The starting design is a 114-residue nanobody (VHH) for which no reliable placement emerges on its target, proteasome assembly chaperone 3 from Auxenochlorella protothecoides. All structures and binding outcomes here are computer predictions, not measurements.

Target sequence: MGDGPESFPVRSRSLKISIQSEPADVFVSRYTDRVLVVISQLASFGTVLSTQREQVLGRGSTFKVDTLLGDRANPMPELCARQLAQSAADAGCDLPLLICLGLRPSAATLAGMRELLDAVAQHNIW

Starting design: QVQLVETGGGLVQPGGSLRLSCTASGFGKNDPFRTWYRQAPGKQRELVAVIVLPLDLRNYTDSVRGRFTISRDNTKNMVYLQMNSLKPEDTAVYYCNVHPAISWGQGTQVTVSS

The predicted pose of the binder on its target:
């Protein structure tokens, strides 16, 4: 009766998109205190990030992005996570995100990120 | 209240193998992440491995990739870490958790030494 696999206790959605001409699996699970977002073109993922809204004195709110696993020298995953958090907030989701990215090098670019964010918005995964 | 119990540590020679087990009670079904961390003396606790439910996507810190394997038994609410080709640098107390981390268990000591 629930969404996703029978043993999984939370609401979830699965879809397949294309990023830079390669398939990507998107999985979104909503928990009481966070949303898990998995975007994977590979059997494993290289980057795990956490986002949450924070207040910055004199500037209003913004998103704190923490890289929990992965290459911190590459700025693209953190930029992607920040944009995903903003997309969720624009759709009315204020929960922290936990984001797992397993992208091919061609998708870990500005062009790939734009395609990803467009697909996220088009499907309204939030 | 959540209880995390880690077992399976021990003393092993370089190149050896160990399998760690984690039992969690009271929460595990709602958290998407199952994790292993480790803490060597004088160092910060670091994430070693993660498995993400329900697709069982796995990832590892670079220093253990190809040598360690995280897995789970959903029916027993168990999480495992198979550690092969152990090196002295793997010596640490190992802890299981979820993300964001909750109260830590006692951990299990792994010592890799000639």
């Amino acid at each position: 009766m629930g969404d996703g696999p029978e043993s999984f206790p939370v609401r979830s959605r699965s879809l397949k998109i294309s990023i830079q001409s390669e398939p990507a699996d998107v999985f979104v699970s909503r928990y009481t205190d966070r949303v898990l977002v998995v975007i994977s073109q590979l059997a494993s993922f290289g980057t795990v990030l956490s986002t949450q809204r924070e207040q910055v004195l004199g500037r209003g709110s913004t998103f704190k992005v923490d890289t929990l696993l992965g290459d911190r020298a590459n700025p693209m995953p953190e930029l992607c996570a920040r944009q995903l958090a903003q997309s969720a907030a624009d759709a009315g989701c204020d929960l922290p995100l936990l984001i797992c990215l397993g992208l091919r090098p061609s998708a870990a670019t500005l062009a790939g990120m734009r395609e990803l964010l467009d697909a996220v918005a088009q499907h309204n995964i939030w | 209240q959540v209880q995390l119990v880690e077992t399976g540590g021990g003393l092993v020679q370089p190149g050896g193998s160990l399998r760690l087990s984690c039992t969690a009670s009271g929460f595990g079904k709602n958290d998407p992440f199952r994790t292993w961390y480790r803490q060597a003396p004088g160092k910060q606790r670091e994430l070693v491995a993660v498995i993400v439910l329900p697709l069982d996507l796995r990832n590892y810190t670079d220093s253990v990739r190809g040598r360690f394997t995280i897995s789970r038994d959903n029916t027993k609410n168990m999480v495992y870490l198979q550690m092969n080709s152990l090196k002295p640098e793997d010596t640490a107390v190992y802890y299981c958790n979820v993300h964001p981390a909750i109260s830590w268990g006692q951990g299990t000591q792994v010592t890799v030494s000639s």

Residues are numbered sequentially along each chain, not by an antibody scheme. Swaps are always in the binder, and each variant is compared with the parent sequence, the best design up to that point.

The Pro32His/Pro100Phe/Ala101Arg variant changes one residue in CDR1 and two in CDR3, none with defined contacts in the unplaced starting design. It is predicted to bind better and becomes the parent sequence. The binder now settles against the target's strands. His32 lies on target Phe27, hydrogen bonds to target Ser29 and Tyr31, and also makes a backbone hydrogen bond with that tyrosine. Phe100 rests against target Tyr31, Arg34 and Leu98, while Arg101 finds no consistent partner. Replacing proline frees a backbone NH, and the new rings suit a partly aromatic surface. Either effect may help, but the gain belongs to the three swaps together.

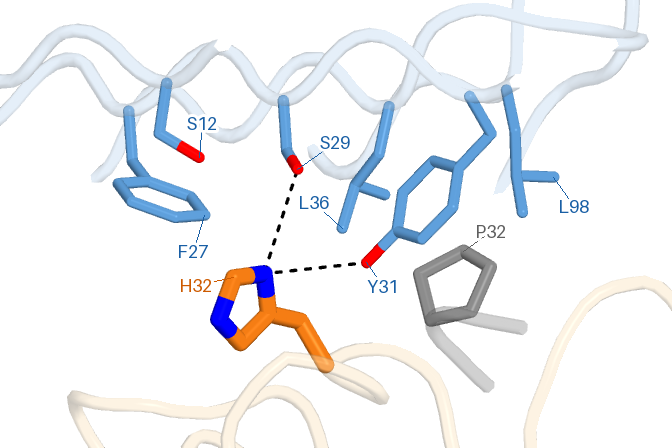
Pro32His near target Phe27, Ser29 and Tyr31, with the old side chain in gray, the new one in orange and target residues in blue. In every panel, a dashed line is a polar contact in that particular model; the description keeps to bonds found in a majority of the models.

Here Val52Gln is examined, at a CDR2 position that leans on Phe45 in a target loop. Predicted binding is greatly diminished, and the variant has no dependable pose. A compact hydrocarbon side chain suits a phenyl ring, and the longer, polar glutamine probably fits poorly against it.

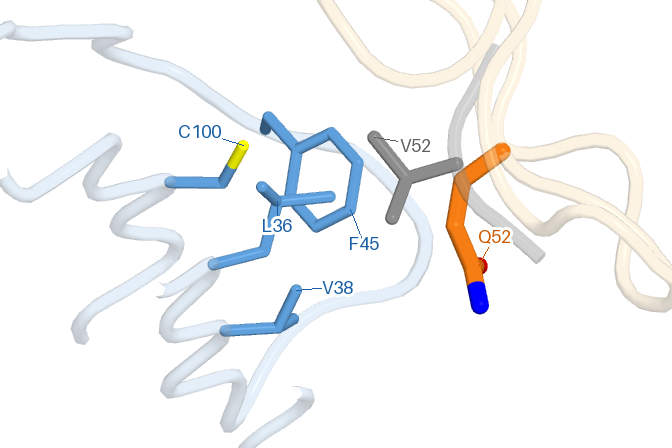
Val52Gln with target Leu36, Val38, Phe45 and Cys100.

The His99Asn variant alters a CDR3 residue that has no persistent contact with the target. It is expected to bind much less strongly, and its position on the target becomes uncertain. The parent's contacts do not explain this, although the histidine may support the shape of CDR3.

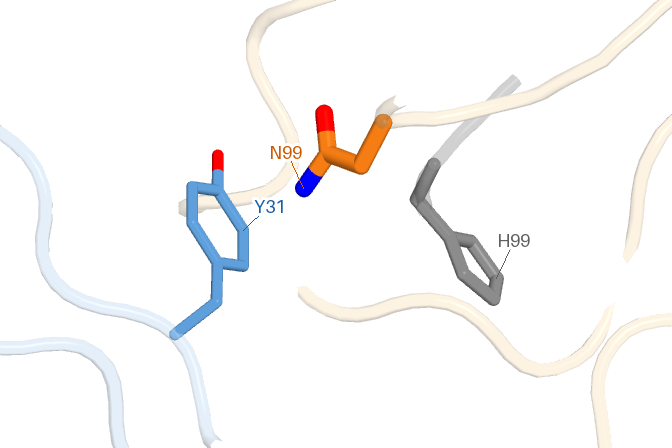
His99Asn beside target Tyr31, with the variant laid onto the earlier design's pose.

Gly26Ser/Phe27Leu/Leu57Arg combines swaps at two CDR1 residues that stay clear of the target with one at CDR2 Leu57, which sits against target Ala43 and Phe45. The combination makes predicted binding weaker and leaves no clear pose. Putting a charge on that nonpolar patch is a plausible cause, but the CDR1 swaps may also contribute.

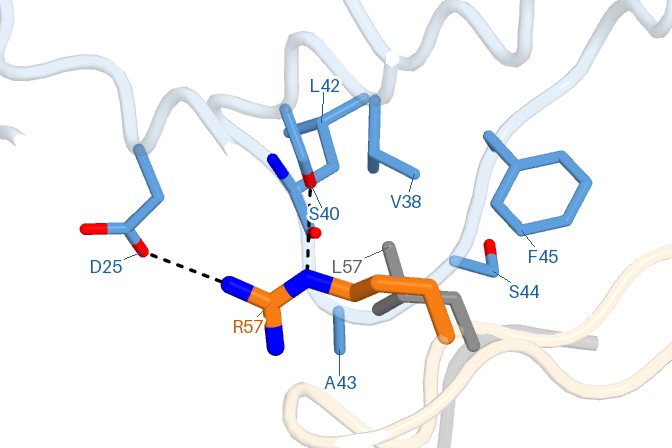
Leu57Arg with the target segment from Leu42 to Phe45.

The Gly26Lys variant places a long, charged side chain at a CDR1 position with no lasting target contact. The prediction shows essentially no gain and no loss, so the parent sequence stays. Lys26 also fails to engage the target, which suggests that it is accommodated in solvent.

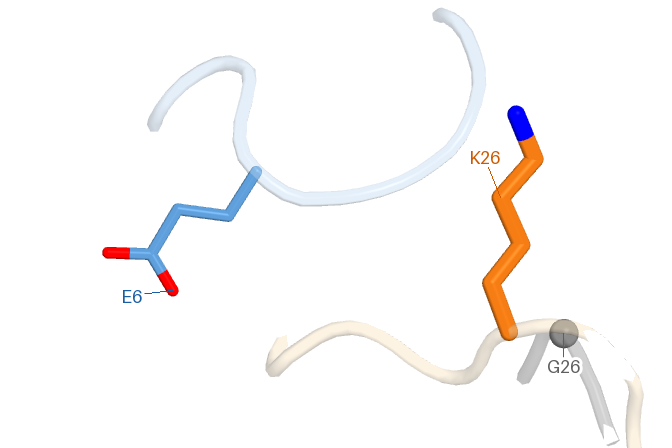
Gly26Lys with target Glu6.

Here Asn59His is examined in CDR2, where the asparagine hydrogen bonds to the backbone of target Phe45 and Gly46 and lies against both residues and target Leu69. Modelled binding is sharply diminished, with no settled placement. Histidine can form hydrogen bonds too, but its ring holds the polar atoms in different positions and may not match this site.

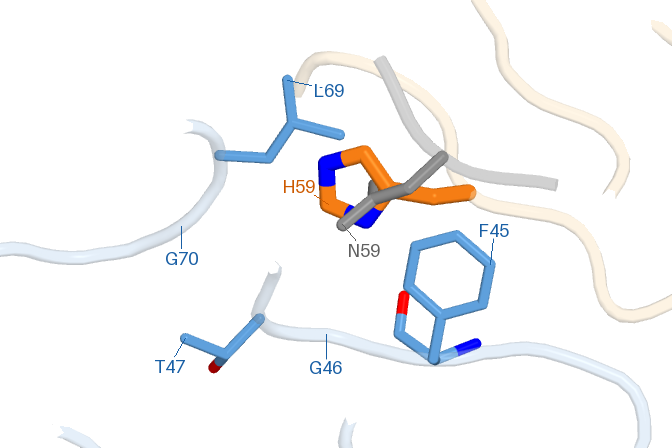
Asn59His with target Phe45, Gly46 and Leu69.

The Arg58Gly variant removes a CDR2 side chain that only grazes target Ser44 and Phe45. It is predicted to bind less strongly and cannot be placed with confidence. Such light contact hardly accounts for the loss. Glycine may instead loosen the backbone between binder Leu57 and Asn59, both of which engage the target.

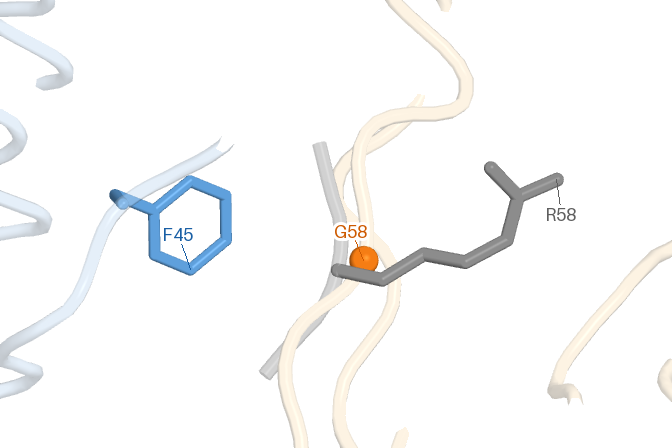
Arg58Gly with target Phe45.

His32Met replaces the CDR1 ring that lies on target Phe27 and hydrogen bonds to target Ser29 and Tyr31. The swap makes computed binding far weaker, and the pose is no longer defined. Methionine offers nonpolar bulk but lacks the flat shape and hydrogen-bonding nitrogens of histidine. This parent therefore appears to depend on His32, one of the swaps in the first variant.

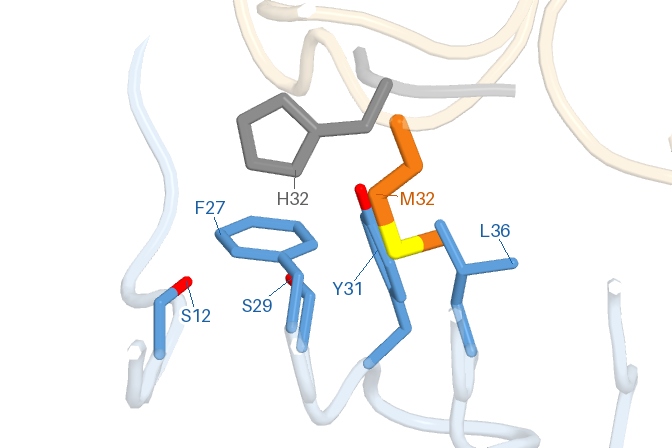
His32Met with target Phe27, Ser29 and Tyr31, the variant superimposed on the earlier design's pose.

The Gly26Asn/Pro54Phe/Arg58Thr variant changes the noncontacting Gly26, the CDR2 proline that touches target Phe27, and the lightly engaged Arg58. It is predicted to bind much worse, has no reliable pose and is dropped. Exchanging a rigid proline for a bulky ring could reshape CDR2, and Arg58 has already proved sensitive to one replacement, but the separate effects are unresolved.

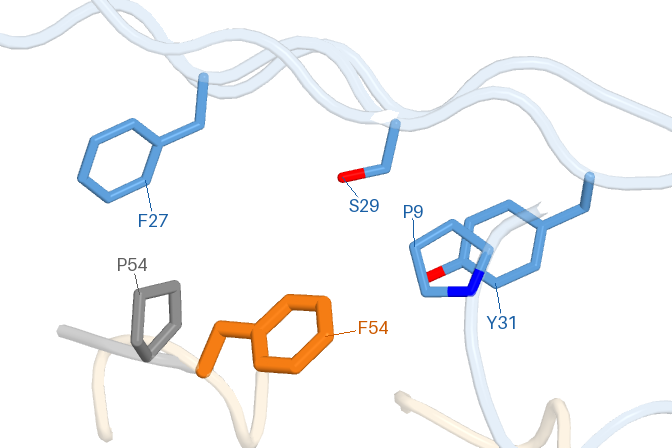
Pro54Phe with target Pro9, Phe27, Ser29 and Tyr31.

Here Leu55Ile is examined, at a CDR2 residue resting against target Asp25. Predicted binding is greatly diminished, and no convincing placement remains. The two side chains have the same size and similar hydrophobicity, so shape is the likely cause: isoleucine branches next to the backbone and may strain the loop.

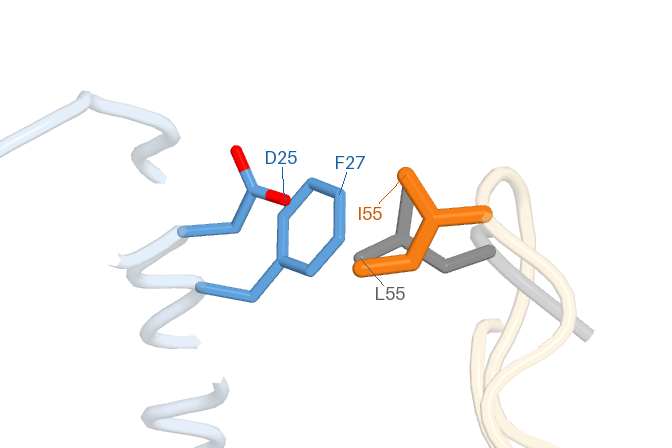
Leu55Ile with target Asp25 and Phe27.

The Asn30Gly/Phe33Ile/Leu57Phe variant alters three interface residues. Asn30 touches target Val10 and makes a backbone hydrogen bond to target Tyr31. Phe33 sits among target Leu36, Val48, Leu98 and Cys100, and Leu57 covers target Ala43 and Phe45. The variant is expected to bind less strongly, and its pose is uncertain. A smaller residue at binder position 33 may underfill the hydrophobic patch, though a looser CDR1 or crowding at position 57 could also be responsible.

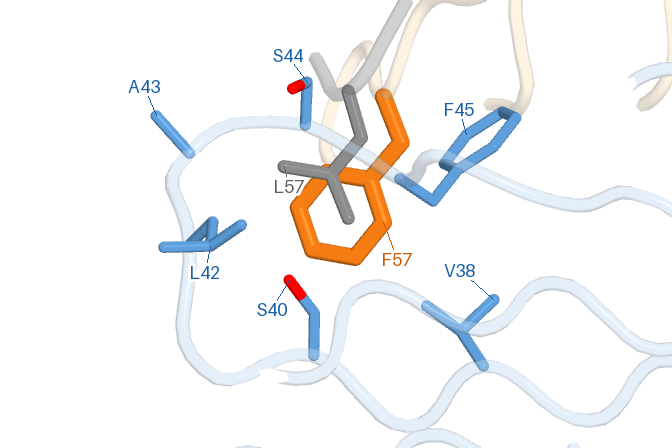
Leu57Phe with target Val38, Ser40, Ala43 and Phe45.

Asn59Leu puts a hydrocarbon of similar size in place of the amide that hydrogen bonds to the backbone of target Phe45 and Gly46. It makes modelled binding much weaker, with no trustworthy pose. Leucine cannot form those side-chain bonds and apparently does not pack well enough against target Phe45 and Leu69 to compensate.

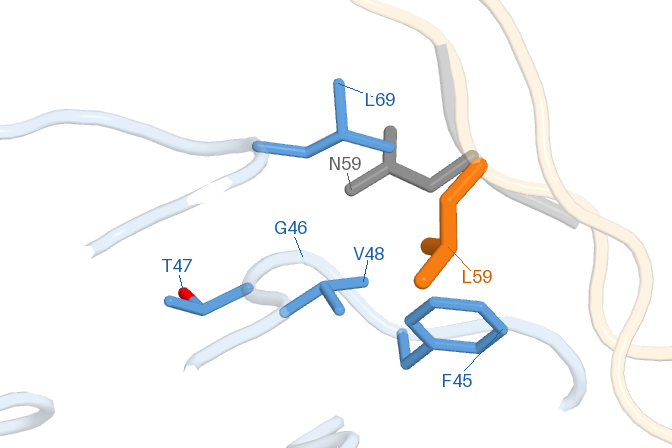
Asn59Leu with target Phe45, Gly46 and Leu69, the variant overlaid on the earlier design's pose.

The Asp31Ile variant replaces a CDR1 carboxylate that just brushes target Phe8 and Tyr31. It is predicted to bind better and is kept as the parent sequence. Ile31 makes fuller contact with both rings. Nearby, binder Asn30 leaves target Val10 and gains a hydrogen bond to the backbone of target Phe8, while binder His32 reaches target Pro9. A nonpolar side chain probably suits these aromatic neighbors better than a charge that is costly to shield from water.

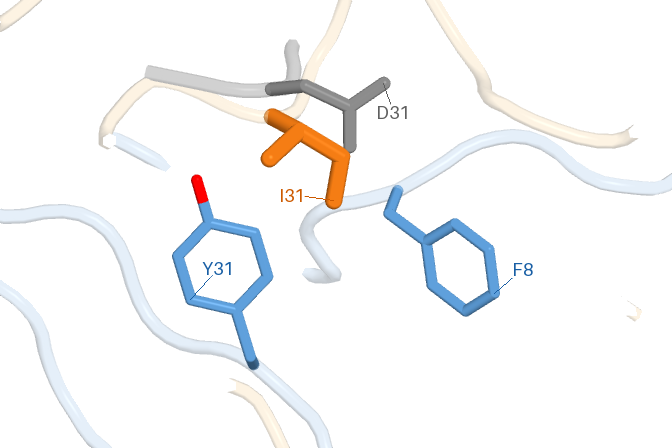
Asp31Ile with target Phe8 and Tyr31.

Here Leu57Lys is examined on its own, at the CDR2 contact with target Ala43 and Phe45. Predicted binding is diminished, and the swap is not retained. Lys57 still lies against both residues, and it adds hydrogen bonds to target Ser40 and the backbone of target Leu42. Binder Asn59, however, loses touch with target Leu69. The new bonds may not repay that loss and the cost of partly burying a charge, so added contacts alone are a poor guide.

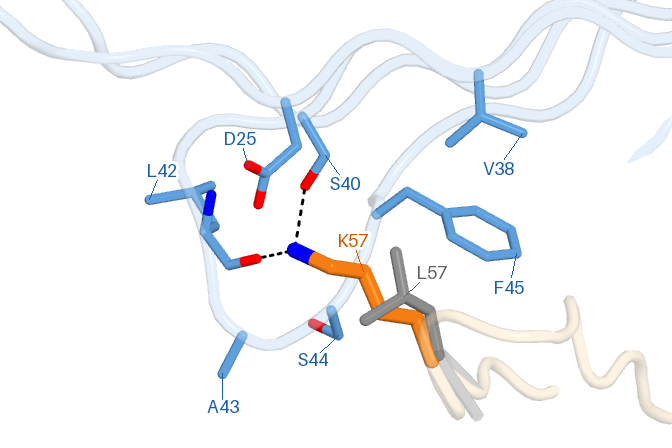
Leu57Lys with target Ser40, Leu42, Ala43 and Phe45.

The Ile31Leu/Leu57Thr/Asn59Ile variant changes the CDR1 contact with target Phe8 and Tyr31, along with both CDR2 residues flanking Arg58. Of these, Leu57 touches target Ala43 and Phe45, while Asn59 bonds to the Phe45 backbone and contacts that residue and target Leu69. The variant is expected to bind far less strongly and has no well-defined pose. The result echoes earlier losses at positions 57 and 59, but it cannot be assigned to any one swap.

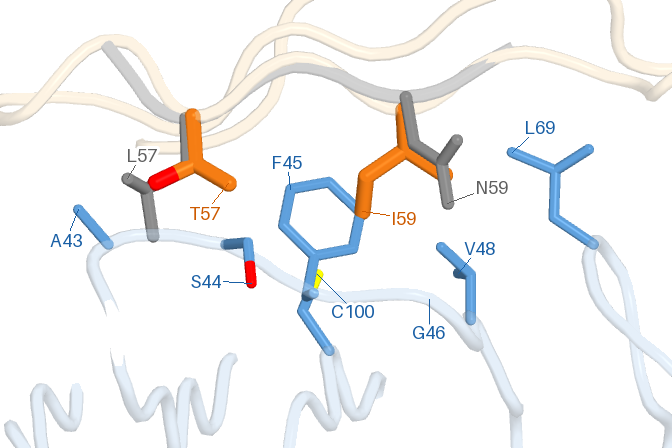
Asn59Ile and Leu57Thr with target Ala43, Phe45 and Leu69, the variant laid onto the earlier design's pose.

Asn59Tyr introduces a large aromatic side chain where the amide bonds to the target Phe45 backbone and lies against target Phe45 and Leu69. It makes predicted binding stronger and is carried forward. Tyr59 keeps the packing against both residues without the hydrogen bond, and the pose shifts. Binder Phe27 now meets target Tyr31, and binder Ile31 meets target Phe27. Binder Asn30 gives up its contacts with target Phe8 and its backbone bond to target Tyr31, and hydrogen bonds to target Ser12. The broad ring may provide packing that the smaller histidine and leucine could not, although those swaps were tested before Ile31 was present and the rearrangement of CDR1 may also contribute.

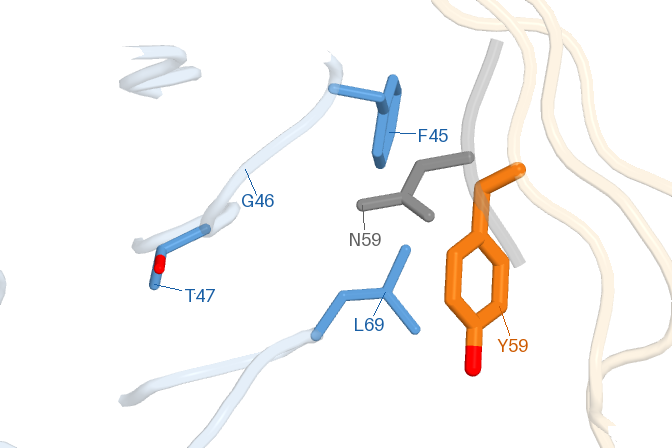
Asn59Tyr with target Phe45, Gly46, Thr47 and Leu69.

The best design overall is Asp31Ile/Pro32His/Asn59Tyr/Pro100Phe/Ala101Arg. It is predicted to bind far better than the starting design, with moderate confidence in the modelled interface.

Final design: QVQLVETGGGLVQPGGSLRLSCTASGFGKNIHFRTWYRQAPGKQRELVAVIVLPLDLRYYTDSVRGRFTISRDNTKNMVYLQMNSLKPEDTAVYYCNVHFRISWGQGTQVTVSS

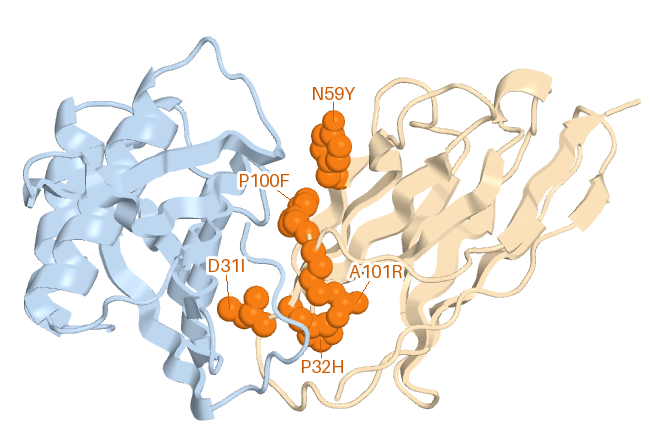
The whole final complex, with the target in pale blue, the binder in pale orange and side chains that differ from the start as orange spheres.

The predictions favor a binder that covers the nonpolar face of the target's strands and the loop around target Phe45. In the final model, aromatic binder residues fill much of that face: Phe33 contacts target Leu36, Val48, Leu98 and Cys100, and Phe100 contacts target Val48, Leu68, Leu69 and Leu98, though neither was tested alone. Binder position 31 favors isoleucine over aspartate, ending up against target Phe27, Ser29 and Val38 with backbone hydrogen bonds to target Ser29 and Tyr31. Histidine is preferred at binder position 99, which now touches target Tyr31 and Leu36, and at position 32, although its earlier contacts are not evident in the final pose. At the edge, binder Ile102 and Ser103 hydrogen bond to target Asp3.

In CDR2, the predictions favor nonpolar side chains of particular shapes: valine at 52 against target Phe45, leucine at 55 against target Phe27 and Val38, leucine at 57 beside target Ala43, and tyrosine at 59 over target Phe45 and Leu69. They argue against glutamine at 52, isoleucine at 55, lysine at 57, glycine at 58, and histidine or leucine at 59. Binder position 26 tolerates lysine, but little or no target contact does not guarantee that a residue can be changed without a predicted loss of binding.